Target, a bacterial protein-glutamate O-methyltransferase (the sequence may be one domain of it): MISAVRMFSNNFTSAQNQQRQDMINQRYNEIYSHELAHQRAGGSLAGGIVIERDANGIPVGGHVPIKMPALDKNNPDKTIKDANTVISSAMAPSDPSDQDYKVANQARSIKSQAEAYKNTHPEVGQKLDVRG
Starting antibody Fv, heavy chain (VH) and light chain (VL): VH: EVQLQESGPSLVKPSQTLSLTCSVTGDSDTSRRVSWIRKFPGNKLEYMGYITYLGFTRYHPSLKSRISITRDTSKNQYYLQLNSVTTEDTATYYCASKKLAVWGAGTTVTVSS VL: DIVLTQSPATLSVTPGDSVSLSCRASQSIVINLHWYQQKSHESPRLLIKYAKTLESGIPSRFSGSGSGTDFTLSINSVETEDFGMYFCQQGVQAPVTFGGGTKLEIK

Predicted structure:
Amino acid sequence: MISAVRMFSNNFTSAQNQQRQDMINQRYNEIYSHELAHQRAGGSLAGGIVIERDANGIPVGGHVPIKMPALDKNNPDKTIKDANTVISSAMAPSDPSDQDYKVANQARSIKSQAEAYKNTHPEVGQKLDVRG
Amino acid sequence: EVQLQESGPSLVKPSQTLSLTCSVTGDSDTSRRVSWIRKFPGNKLEYMGYITYLGFTRYHPSLKSRISITRDTSKNQYYLQLNSVTTEDTATYYCASKKLAVWGAGTTVTVSS
Amino acid sequence: DIVLTQSPATLSVTPGDSVSLSCRASQSIVINLHWYQQKSHESPRLLIKYAKTLESGIPSRFSGSGSGTDFTLSINSVETEDFGMYFCQQGVQAPVTFGGGTKLEIK
């Protein structure tokens, strides 16, 4: 009885450990692939990929920090360019999360503010010198 | 449990607008995303675009100027509109959900004079 | 766009043969590669998700392998119901793309 129970437990535990590790690896790779799409499209505005884990160390999510621009009234064209990069980063995965859509919409709002500023201050957007 | 079914005309004339409906049934909430895919003669598949449960859309770049995907949440229906069709738009059209795990039966649309 | 290249275009086999179908991605998709079967007059059927995970209800004679850019669908002992089209699909980066397909036909 004891040997049979111990033998069954040992075999089942070894198989369960391999299945658990395969599940963890699959979860990691799913999350990493999603975040890699963000990072690739975010360029210099994107930070490193962060994998979020539960108390048992199992991957449950991820993110890529992105530098959200603010309206620069001295350089609204740069604000527009950076906002477009954030939009591209947020929407780069084929299955963006709810948070990704929120980030994209925030960047679209900032882009619109910079465009409106240019329309009411045309000399800022049409300077001929090389200041940036 | 979730079932999708496409409906619409089987024949559309060139330069007209193709309009299709995807009806979603089942006893659970709709998926977070409904996609449209088409299969051309010669077995080439093209992902056309999607709409999310929040109403966000994304379209294949080659179609962006003439495609529209919309929905009616009260009817649990999703709509594909493709403007200015040509014979090159002749295909079997599918809607799909659950990250493309569940597909409708498909509807064949011929674009011909 | 991420291009998926499937080979061969056509594979003629006798029931009982074991076969492998190839899908190569133009850039790394890690494991975000999915396999579909489509028989005549039917909708695509998901077989394998995330390179190697068998979808519920799919016979165990189907298996998937690979990561990065090179992926393989294997069918151990092909059965008569397996003949049809096979497509790979990537779902990591927009736009979603499909391979050109492999036709599995009876010799």
């Amino acid at each position: 009885m004891i040997s049979a129970v111990r033998m069954f437990s040992n075999n089942f535990t070894s198989a369960q450990n391999q299945q658990r590790q395969d599940m963890i690896n699959q979860r990691y790779n799913e999350i990493y692939s999603h975040e890699l799409a963000h990072q690739r499209a975010g360029g210099s505005l994107a930070g490193g990929i962060v994998i979020e884990r539960d108390a048992n160390g199992i991957p449950v999510g991820g993110h890529v920090p992105i530098k959200m621009p603010a309206l620069d009234k001295n350089n609204p064209d740069k604000t527009i360019k950076d906002a477009n990069t954030v939009i591209s980063s947020a929407m780069a995965p084929s299955d963006p999360s709810d948070q990704d859509y929120k980030v994209a919409n925030q960047a679209r709002s900032i882009k619109s503010q910079a465009e409106a500023y240019k329309n009411t201050h045309p000399e800022v957007g049409q300077k001929l010198d090389v200041r940036g | 449990e979730v079932q999708l079914q496409e409906s619409g005309p089987s024949l559309v004339k060139p330069s007209q607008t193709l309009s299709l409906t995807c009806s979603v049934t089942g006893d659970s909430d709709t998926s977070r995303r409904v996609s449209w895919i088409r299969k051309f003669p010669g077995n080439k598949l093209e992902y056309m675009g999607y709409i999310t449960y929040l109403g966000f859309t994304r379209y294949h770049p080659s179609l962006k100027s003439r495609i529209s995907i919309t929905r009616d949440t009260s009817k649990n229906q999703y709509y594909l509109q493709l403007n200015s069709v040509t014979t090159e738009d002749t295909a079997t059209y599918y809607c799909a959900s659950k990250k493309l795990a569940v597909w409708g039966a498909g509807t064949t649309v011929t674009v011909s004079s | 766009d991420i291009v998926l290249t499937q080979s061969p275009a056509t594979l003629s086999v006798t029931p009982g043969d074991s076969v492998s179908l190839s899908c190569r991605a133009s850039q790394s998709i890690v494991i975000n590669l999915h396999w579909y079967q489509q028989k005549s007059h039917e909708s695509p059927r998901l077989l394998i998700k995330y390179a190697k995970t068998l979808e519920s209800g799919i016979p165990s004679r189907f298996s998937g392998s690979g990561s990065g850019t090179d992926f393989t669908l294997s069918i151990n002992s092909v059965e008569t119901e397996d003949f049809g089209m096979y497509f790979c699909q990537q779902g990591v980066q927009a736009p979603v793309t499909f391979g050109g397909g492999t036709k599995l036909e009876i010799k």

Everything here, structures and binding outcomes alike, comes from computation; nothing has been measured. Residues are numbered sequentially along each chain, not by an antibody scheme.

The site is mostly helical. One stretch of the target runs from Gln19 to Arg40 and includes Asp22, Gln26, Asn29, Glu30, Ser33 and Ala37. A second runs from Met91 to Asn105, with a loop at Pro93 to Pro96 followed by Asp98 and Tyr101. In the starting model, VL covers the first stretch and reaches the loop through Gly91 and Ala94. VH sits over the second: Arg33 lies by Asp95, Tyr50 hydrogen-bonds to Tyr101, Tyr53 hydrogen-bonds to Asp98, and Arg58 holds the backbone of Met91 and Pro93.

After VH Phe56Trp + VL Val92Tyr, the binder is predicted to hold on to the target far more tightly than the starting design does, so this variant becomes the running best. VL Val92, in CDR-L3, packs only on target Ser33. Tyr92 also covers Ala37, hydrogen-bonds to Arg40 and to the backbone of Ala37, and pairs backbone to backbone with Ser94. VH residue 56 packs on Tyr101 either way. The larger, polar-tipped ring at VL 92 probably helps, but the swaps aren't separated.

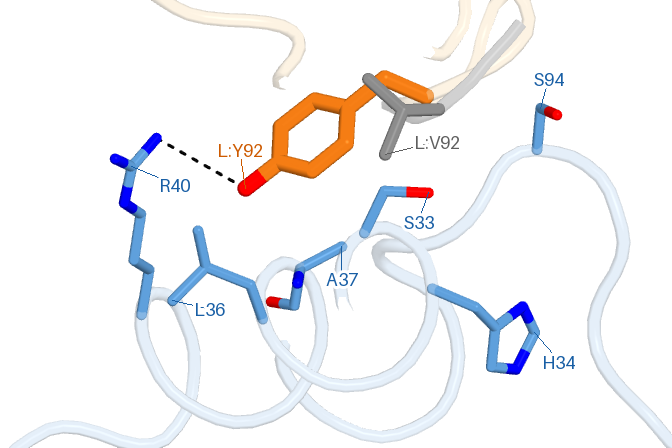
Close-up of VL Val92Tyr, with the old side chain in gray, the new one in orange, and target residues Ser33, His34, Leu36, Ala37, Arg40 and Ser94 in blue. The close-ups each come from a single predicted structure, whose polar contacts are dashed; the text follows the consensus of the predictions, so the two can differ.

In the presence of VH Tyr50Trp + VL Gly91Thr, predicted binding to the target appears strongly diminished, and the running best stays. VH Tyr50, in CDR-H2, hydrogen-bonds to Tyr101; Trp50 packs on Tyr101 and Pro96 and bonds to the backbone of Ser94. VL Thr91 keeps Gly91's backbone bond to Ser94. Nearby, though, VH Tyr53 and Leu54 lose Asp98, and VL Tyr92 loses its backbone pairing. The added bulk may disturb these neighbors, though which swap does so is unclear.

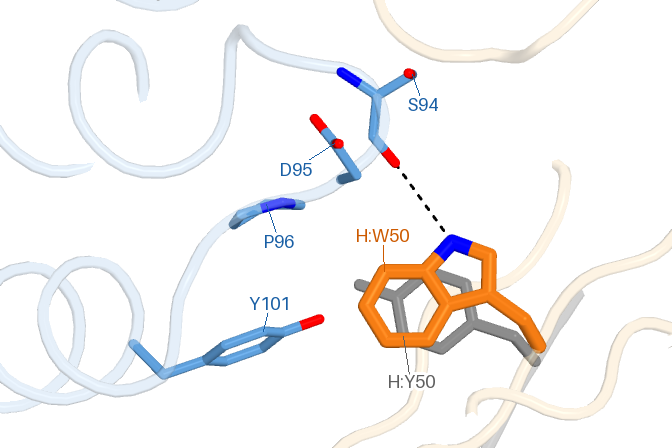
Close-up of VH Tyr50Trp beside target residues Ser94, Asp95, Pro96 and Tyr101.

VH Thr57Leu + VL Tyr50His + VL Gly91Ser is worth a look, because it is predicted to impair binding to the target severely; it isn't carried forward. Before the swaps, VH Thr57 only grazes Tyr101, VL Tyr50 packs on Glu30 and makes a backbone hydrogen bond to Gln26, and VL Gly91 makes one to Ser94. The model finds no reliable placement for the variant, so its contacts can't be read and the cause stays open.

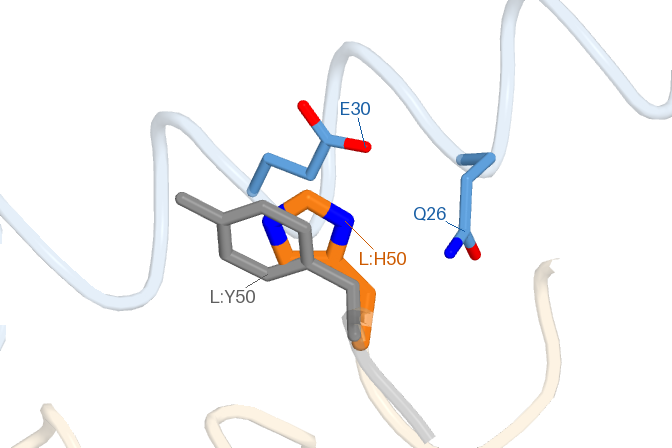
Close-up of VL Tyr50His laid onto the earlier design's pose, with target residues Gln26 and Glu30.

With VH Arg33Leu + VH Tyr53Phe, the overall complex seems more loosely bound in the prediction, and the running best stays. Arg33 packs on Asp95 and Tyr53 hydrogen-bonds to Asp98; neither Leu33 nor Phe53 keeps a lasting contact. VH Lys99 gains a salt bridge with Asp95, evidently without making up the difference. Phe lacks the hydroxyl of Tyr, a plausible part of the cost, but the two swaps can't be told apart.

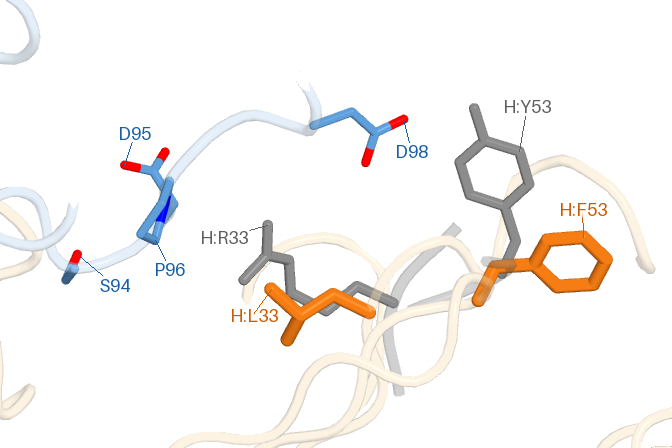
Close-up of VH Arg33Leu and Tyr53Phe beside target residues Ser94, Asp95, Pro96 and Asp98.

Here VH Leu54Lys + VL Ile31Lys + VL Thr53Arg raises predicted binding, and the variant becomes the running best. VH Lys54 keeps Leu54's packing on Asp98 and adds a salt bridge. VL Arg53 trades Thr53's hydrogen bond to Gln26 for packing on Gln26 and Asp22, plus a bond to the backbone of Asp22. VL Lys31 gives up most of Ile31's contact with Asn29 and Glu30, while VH Lys99 gains a salt bridge with Glu30. Positive charge likely suits this acidic surface, though no single swap can claim the gain.

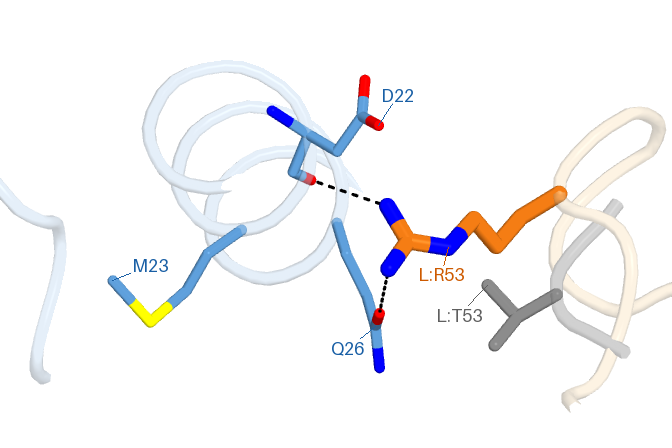
Close-up of VL Thr53Arg beside target residues Asp22, Met23 and Gln26.

After VH Tyr50Lys + VL Tyr50Ala, the binder is predicted to hold on to the target far more loosely than the running best does, and it is set aside. The two tyrosines sit in different chains: VH Tyr50 bonds to Tyr101, while VL Tyr50 packs on Asn29 and Glu30. No trustworthy pose emerges for the variant. Ala is too small to replace the VL ring, which may account for part of the loss.

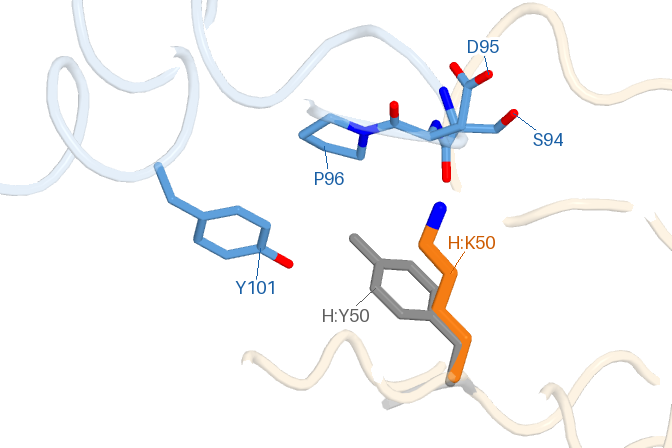
Close-up of VH Tyr50Lys laid onto the earlier design's pose, with target residues Ser94, Asp95, Pro96 and Tyr101.

In the presence of VH Lys54Arg + VH Trp56Phe + VL Arg53Ser, predicted binding to the target appears essentially unaffected, and the running best stays. Arg54 keeps both the packing and the salt bridge with Asp98. Phe56 still packs on Tyr101 but loses Trp56's hydrogen bond to Asp98. VL Ser53 retains only Gln26, where VL Lys49 now packs too. Keeping the charge at VH 54 and a ring at VH 56 may be what preserves the balance.

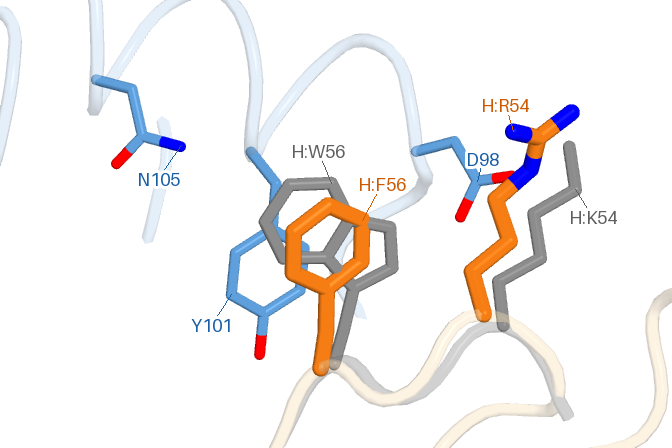
Close-up of VH Trp56Phe and Lys54Arg beside target residues Asp98, Tyr101 and Asn105.

VL Tyr92Phe + VL Gln93His is worth a look, because it hardly moves predicted binding to the target; the running best stays. Phe92 packs on Ser33, Leu36 and Ala37 but loses the hydrogen bond to Arg40 and the backbone pairing with Ser94. His93 packs on Ala92, which Gln93 only brushes. The aromatic ring seems to matter more than the hydroxyl, unless His93 is compensating.

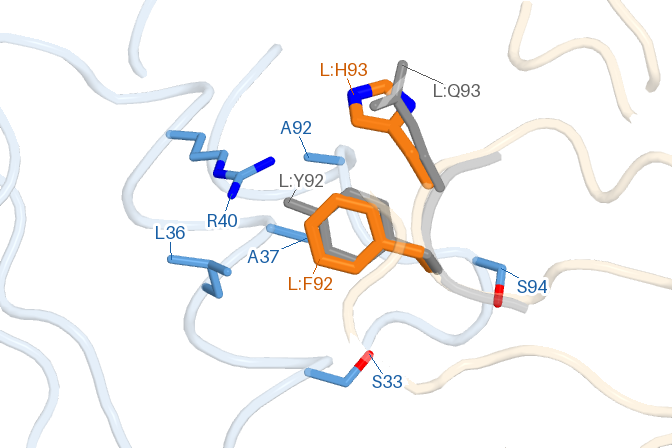
Close-up of VL Tyr92Phe and Gln93His beside target residues Ser33, Leu36, Ala37, Arg40, Ala92 and Ser94.

With VH Arg33Asn + VH Tyr50Ile, the overall complex seems about as tightly bound in the prediction, and the running best stays. Arg33 packs on Asp95 and bonds to the backbone of Pro96; Asn33 does neither. Ile50 merely skims Tyr101, without Tyr50's hydrogen bond. VH Thr52 now packs on Tyr101, Trp56 on Asn105, and Lys99 gains a salt bridge with Asp95. These additions may offset the losses.

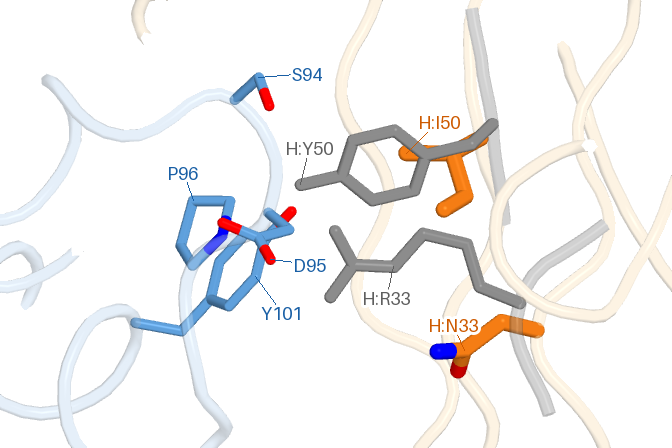
Close-up of VH Arg33Asn and Tyr50Ile beside target residues Ser94, Asp95, Pro96 and Tyr101.

Here VH Arg33Ser + VH Tyr50Phe keeps predicted binding about steady, and the running best stays. Ser33 loses Arg33's contacts with Asp95 and Pro96. Phe50 touches Ser94, Pro96 and Tyr101 only lightly and, lacking a hydroxyl, can't replace Tyr50's hydrogen bond. That bond therefore looks dispensable in this setting.

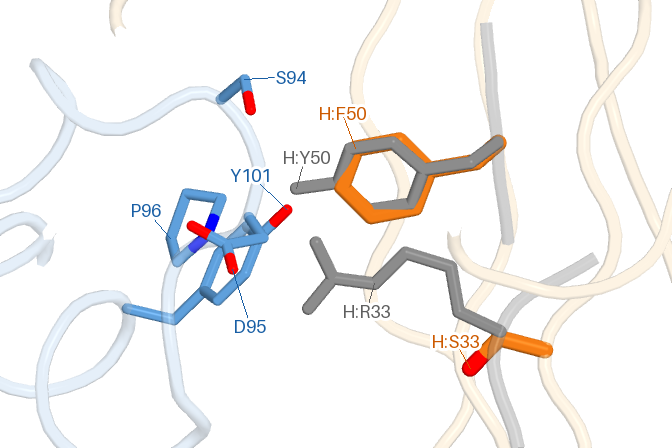
Close-up of VH Tyr50Phe and Arg33Ser beside target residues Ser94, Asp95, Pro96 and Tyr101.

After VH Arg33Phe + VH Trp56Ile, the binder is predicted to hold on to the target more loosely than the running best does, and it isn't adopted. Phe33 still packs on Asp95 but drops the bond to the backbone of Pro96. Ile56 still packs on Tyr101 but drops Trp56's bond to Asp98, and VH Thr57 loses its backbone bond to Tyr101. Since Phe at 56 sits in a variant that holds steady, losing the ring there is one plausible cause.

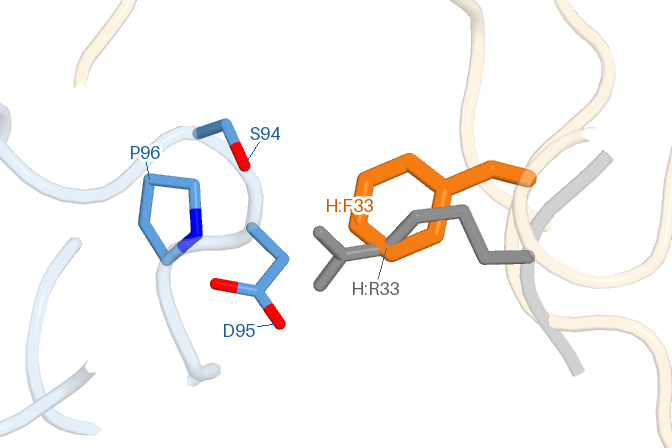
Close-up of VH Arg33Phe beside target residues Ser94, Asp95 and Pro96.

In the presence of VH Arg33Tyr + VL Ser28Gln + VL Ala94His, predicted binding to the target appears diminished, and the running best stays. Tyr33 preserves Arg33's packing on Asp95 and its bond to the backbone of Pro96. Gln28 packs on Arg40, which Ser28 barely reaches, and His94 keeps the backbone pairing with Ala92. VH Trp56 loses Asp98 and VH Thr57 loses Tyr101, but variants that hold steady lose these contacts too. The contacts don't explain the result.

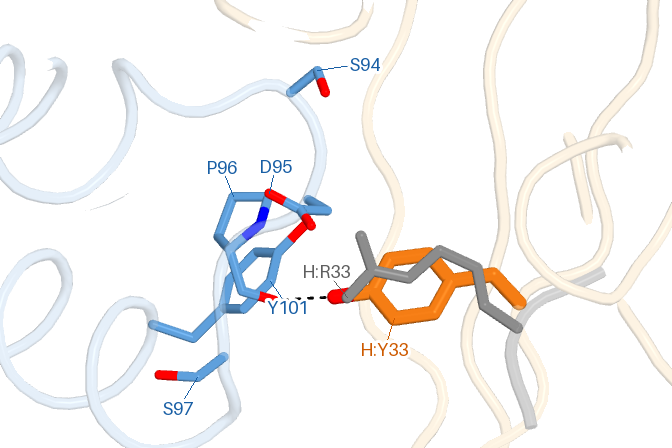
Close-up of VH Arg33Tyr beside target residues Ser94, Asp95, Pro96, Ser97 and Tyr101.

VH Thr57Glu + VL Tyr92Lys + VL Val96Gly is worth a look, because it is predicted to impair binding to the target severely; the running best stays. Thr57 makes a backbone bond to Tyr101, Tyr92 packs on Ser33 and Ala37, and Val96 just meets Ser94. The variant's placement is too uncertain to compare contacts. Lys92 has no ring and brings positive charge toward Arg40, a likely but unisolated problem.

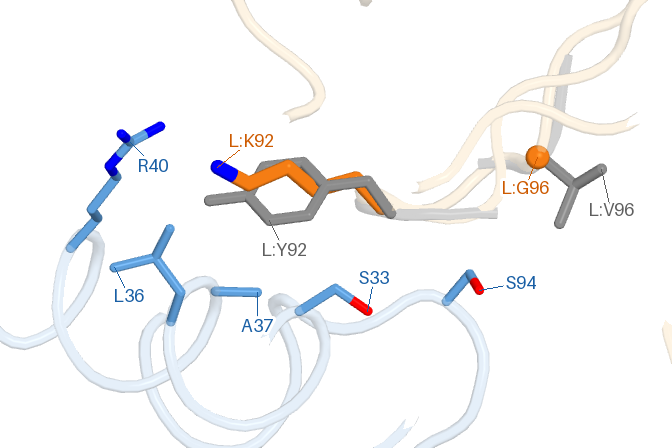
Close-up of VL Tyr92Lys and Val96Gly laid onto the earlier design's pose, with target residues Ser33, Leu36, Ala37, Arg40 and Ser94.

With VH Thr57Ile + VL Gly91Leu + VL Tyr92Asn, the overall complex seems far more loosely bound in the prediction, and the running best stays. Ile57 loses the backbone bond to Tyr101, while Leu91 keeps the one to Ser94. Asn92 makes only faint contact where Tyr92 packs on Ser33 and Ala37. VH Arg33 and Lys99 both gain salt bridges with Asp95, yet the complex still fares badly. The missing ring at VL 92 is a reasonable suspect.

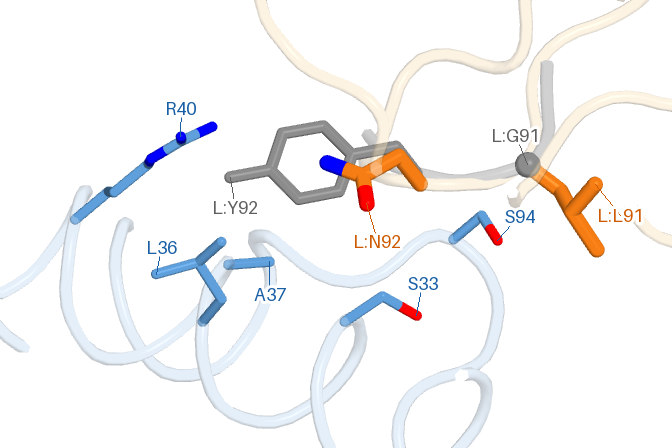
Close-up of VL Tyr92Asn and Gly91Leu beside target residues Ser33, Leu36, Ala37, Arg40 and Ser94.

Here VH Tyr50Glu + VH Trp56Ile lowers predicted binding sharply, and the running best stays. Tyr50 bonds to Tyr101; Trp56 packs there and bonds to Asp98. The variant has no dependable pose to show what replaces them. Glu50 adds negative charge near the target's Asp95 and Asp98, which probably hurts, though Ile56 may contribute.

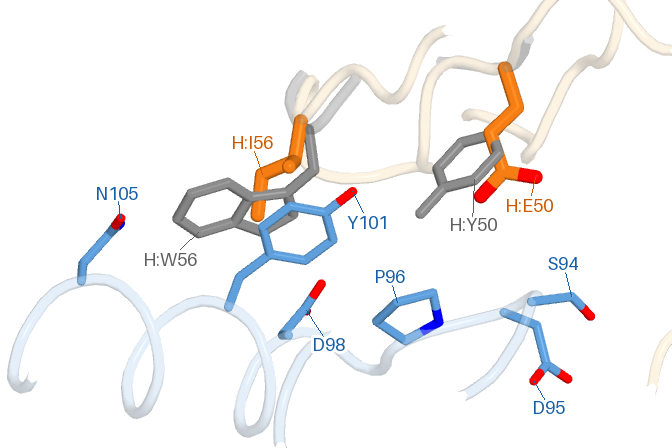
Close-up of VH Tyr50Glu and Trp56Ile laid onto the earlier design's pose, with target residues Ser94, Asp95, Pro96, Asp98, Tyr101 and Asn105.

After VH Val34Trp + VH Thr57Leu, the binder is predicted to hold on to the target more tightly than the running best does, and it takes over that role. Residue 34 has no lasting target contact before or after. Leu57 keeps Thr57's backbone bond to Tyr101. Elsewhere VH Tyr53 regains Asp98, VL Val30 packs on Ser33, and VL Lys31 packs on Asn29. The swapped residues' own contacts don't explain the gain, and neither swap can be credited alone.

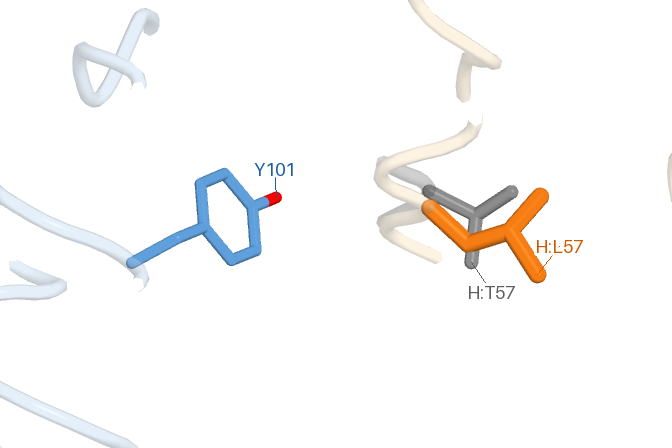
Close-up of VH Thr57Leu beside target residue Tyr101.

In the presence of VH Tyr50Thr + VH Leu57His, predicted binding to the target appears diminished, and the running best stays. Thr50 makes no lasting contact, and His57 loses the backbone bond, leaving a slight touch on Tyr101. VH Arg33 gains salt bridges with Asp95 and Asp98, but Tyr53 loses its bond to Asp98 and Lys54 its packing there. Thr is much smaller than Tyr, so poorer cover over Tyr101 may contribute.

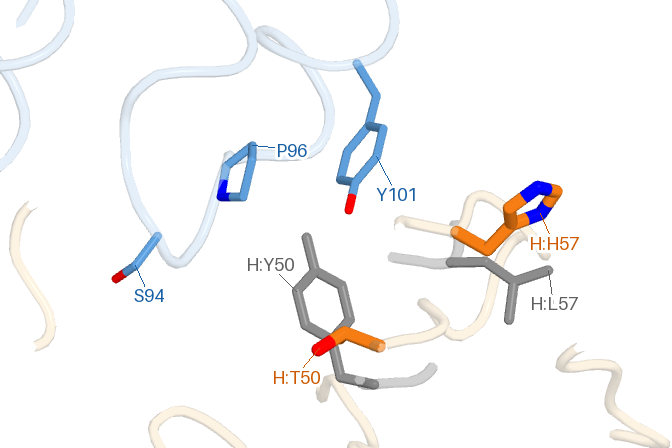
Close-up of VH Tyr50Thr and Leu57His beside target residues Ser94, Pro96 and Tyr101.

The overall best is the variant that brings in VH Val34Trp + Thr57Leu, on top of VH Leu54Lys and Phe56Trp and VL Ile31Lys, Thr53Arg and Val92Tyr. It is predicted to bind far more tightly than the starting design: VH: EVQLQESGPSLVKPSQTLSLTCSVTGDSDTSRRWSWIRKFPGNKLEYMGYITYKGWLRYHPSLKSRISITRDTSKNQYYLQLNSVTTEDTATYYCASKKLAVWGAGTTVTVSS VL: DIVLTQSPATLSVTPGDSVSLSCRASQSIVKNLHWYQQKSHESPRLLIKYAKRLESGIPSRFSGSGSGTDFTLSINSVETEDFGMYFCQQGYQAPVTFGGGTKLEIK

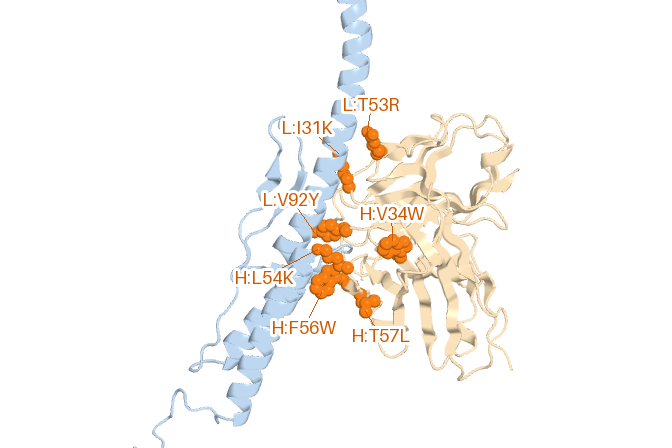
The whole final complex, with the target in pale blue, the binder in pale orange, and the side chains that differ from the start as orange spheres.

What this target wants, as far as the predictions go, is an aromatic residue at VL 92 over Ser33 and Ala37. Tyr and Phe both serve, while Lys and Asn appear only in variants that fall far behind. Over the acidic residues, the predictions favor positive charge: Lys or Arg at VH 54 against Asp98, with VH Lys99 able to reach Glu30 or Asp95. VL Arg53 belongs to the best design, but Ser is tolerated there in one combination.

At VH 56, Trp or Phe over Tyr101 looks safer than Ile. VH 50 tolerates Tyr, Phe or Ile; Lys, Glu, Thr and Trp all come with losses, so charge there is best avoided. VH 33 accepts Arg, Asn or Ser, while Leu, Phe and Tyr accompany weaker predictions. At VH 57, Leu works in the best design but also appears in a poor combination, so its value depends on its company. Keeping VL Tyr50 and Gly91 is the cautious choice, since every variant that changes either is predicted to bind far less well, though always alongside other swaps.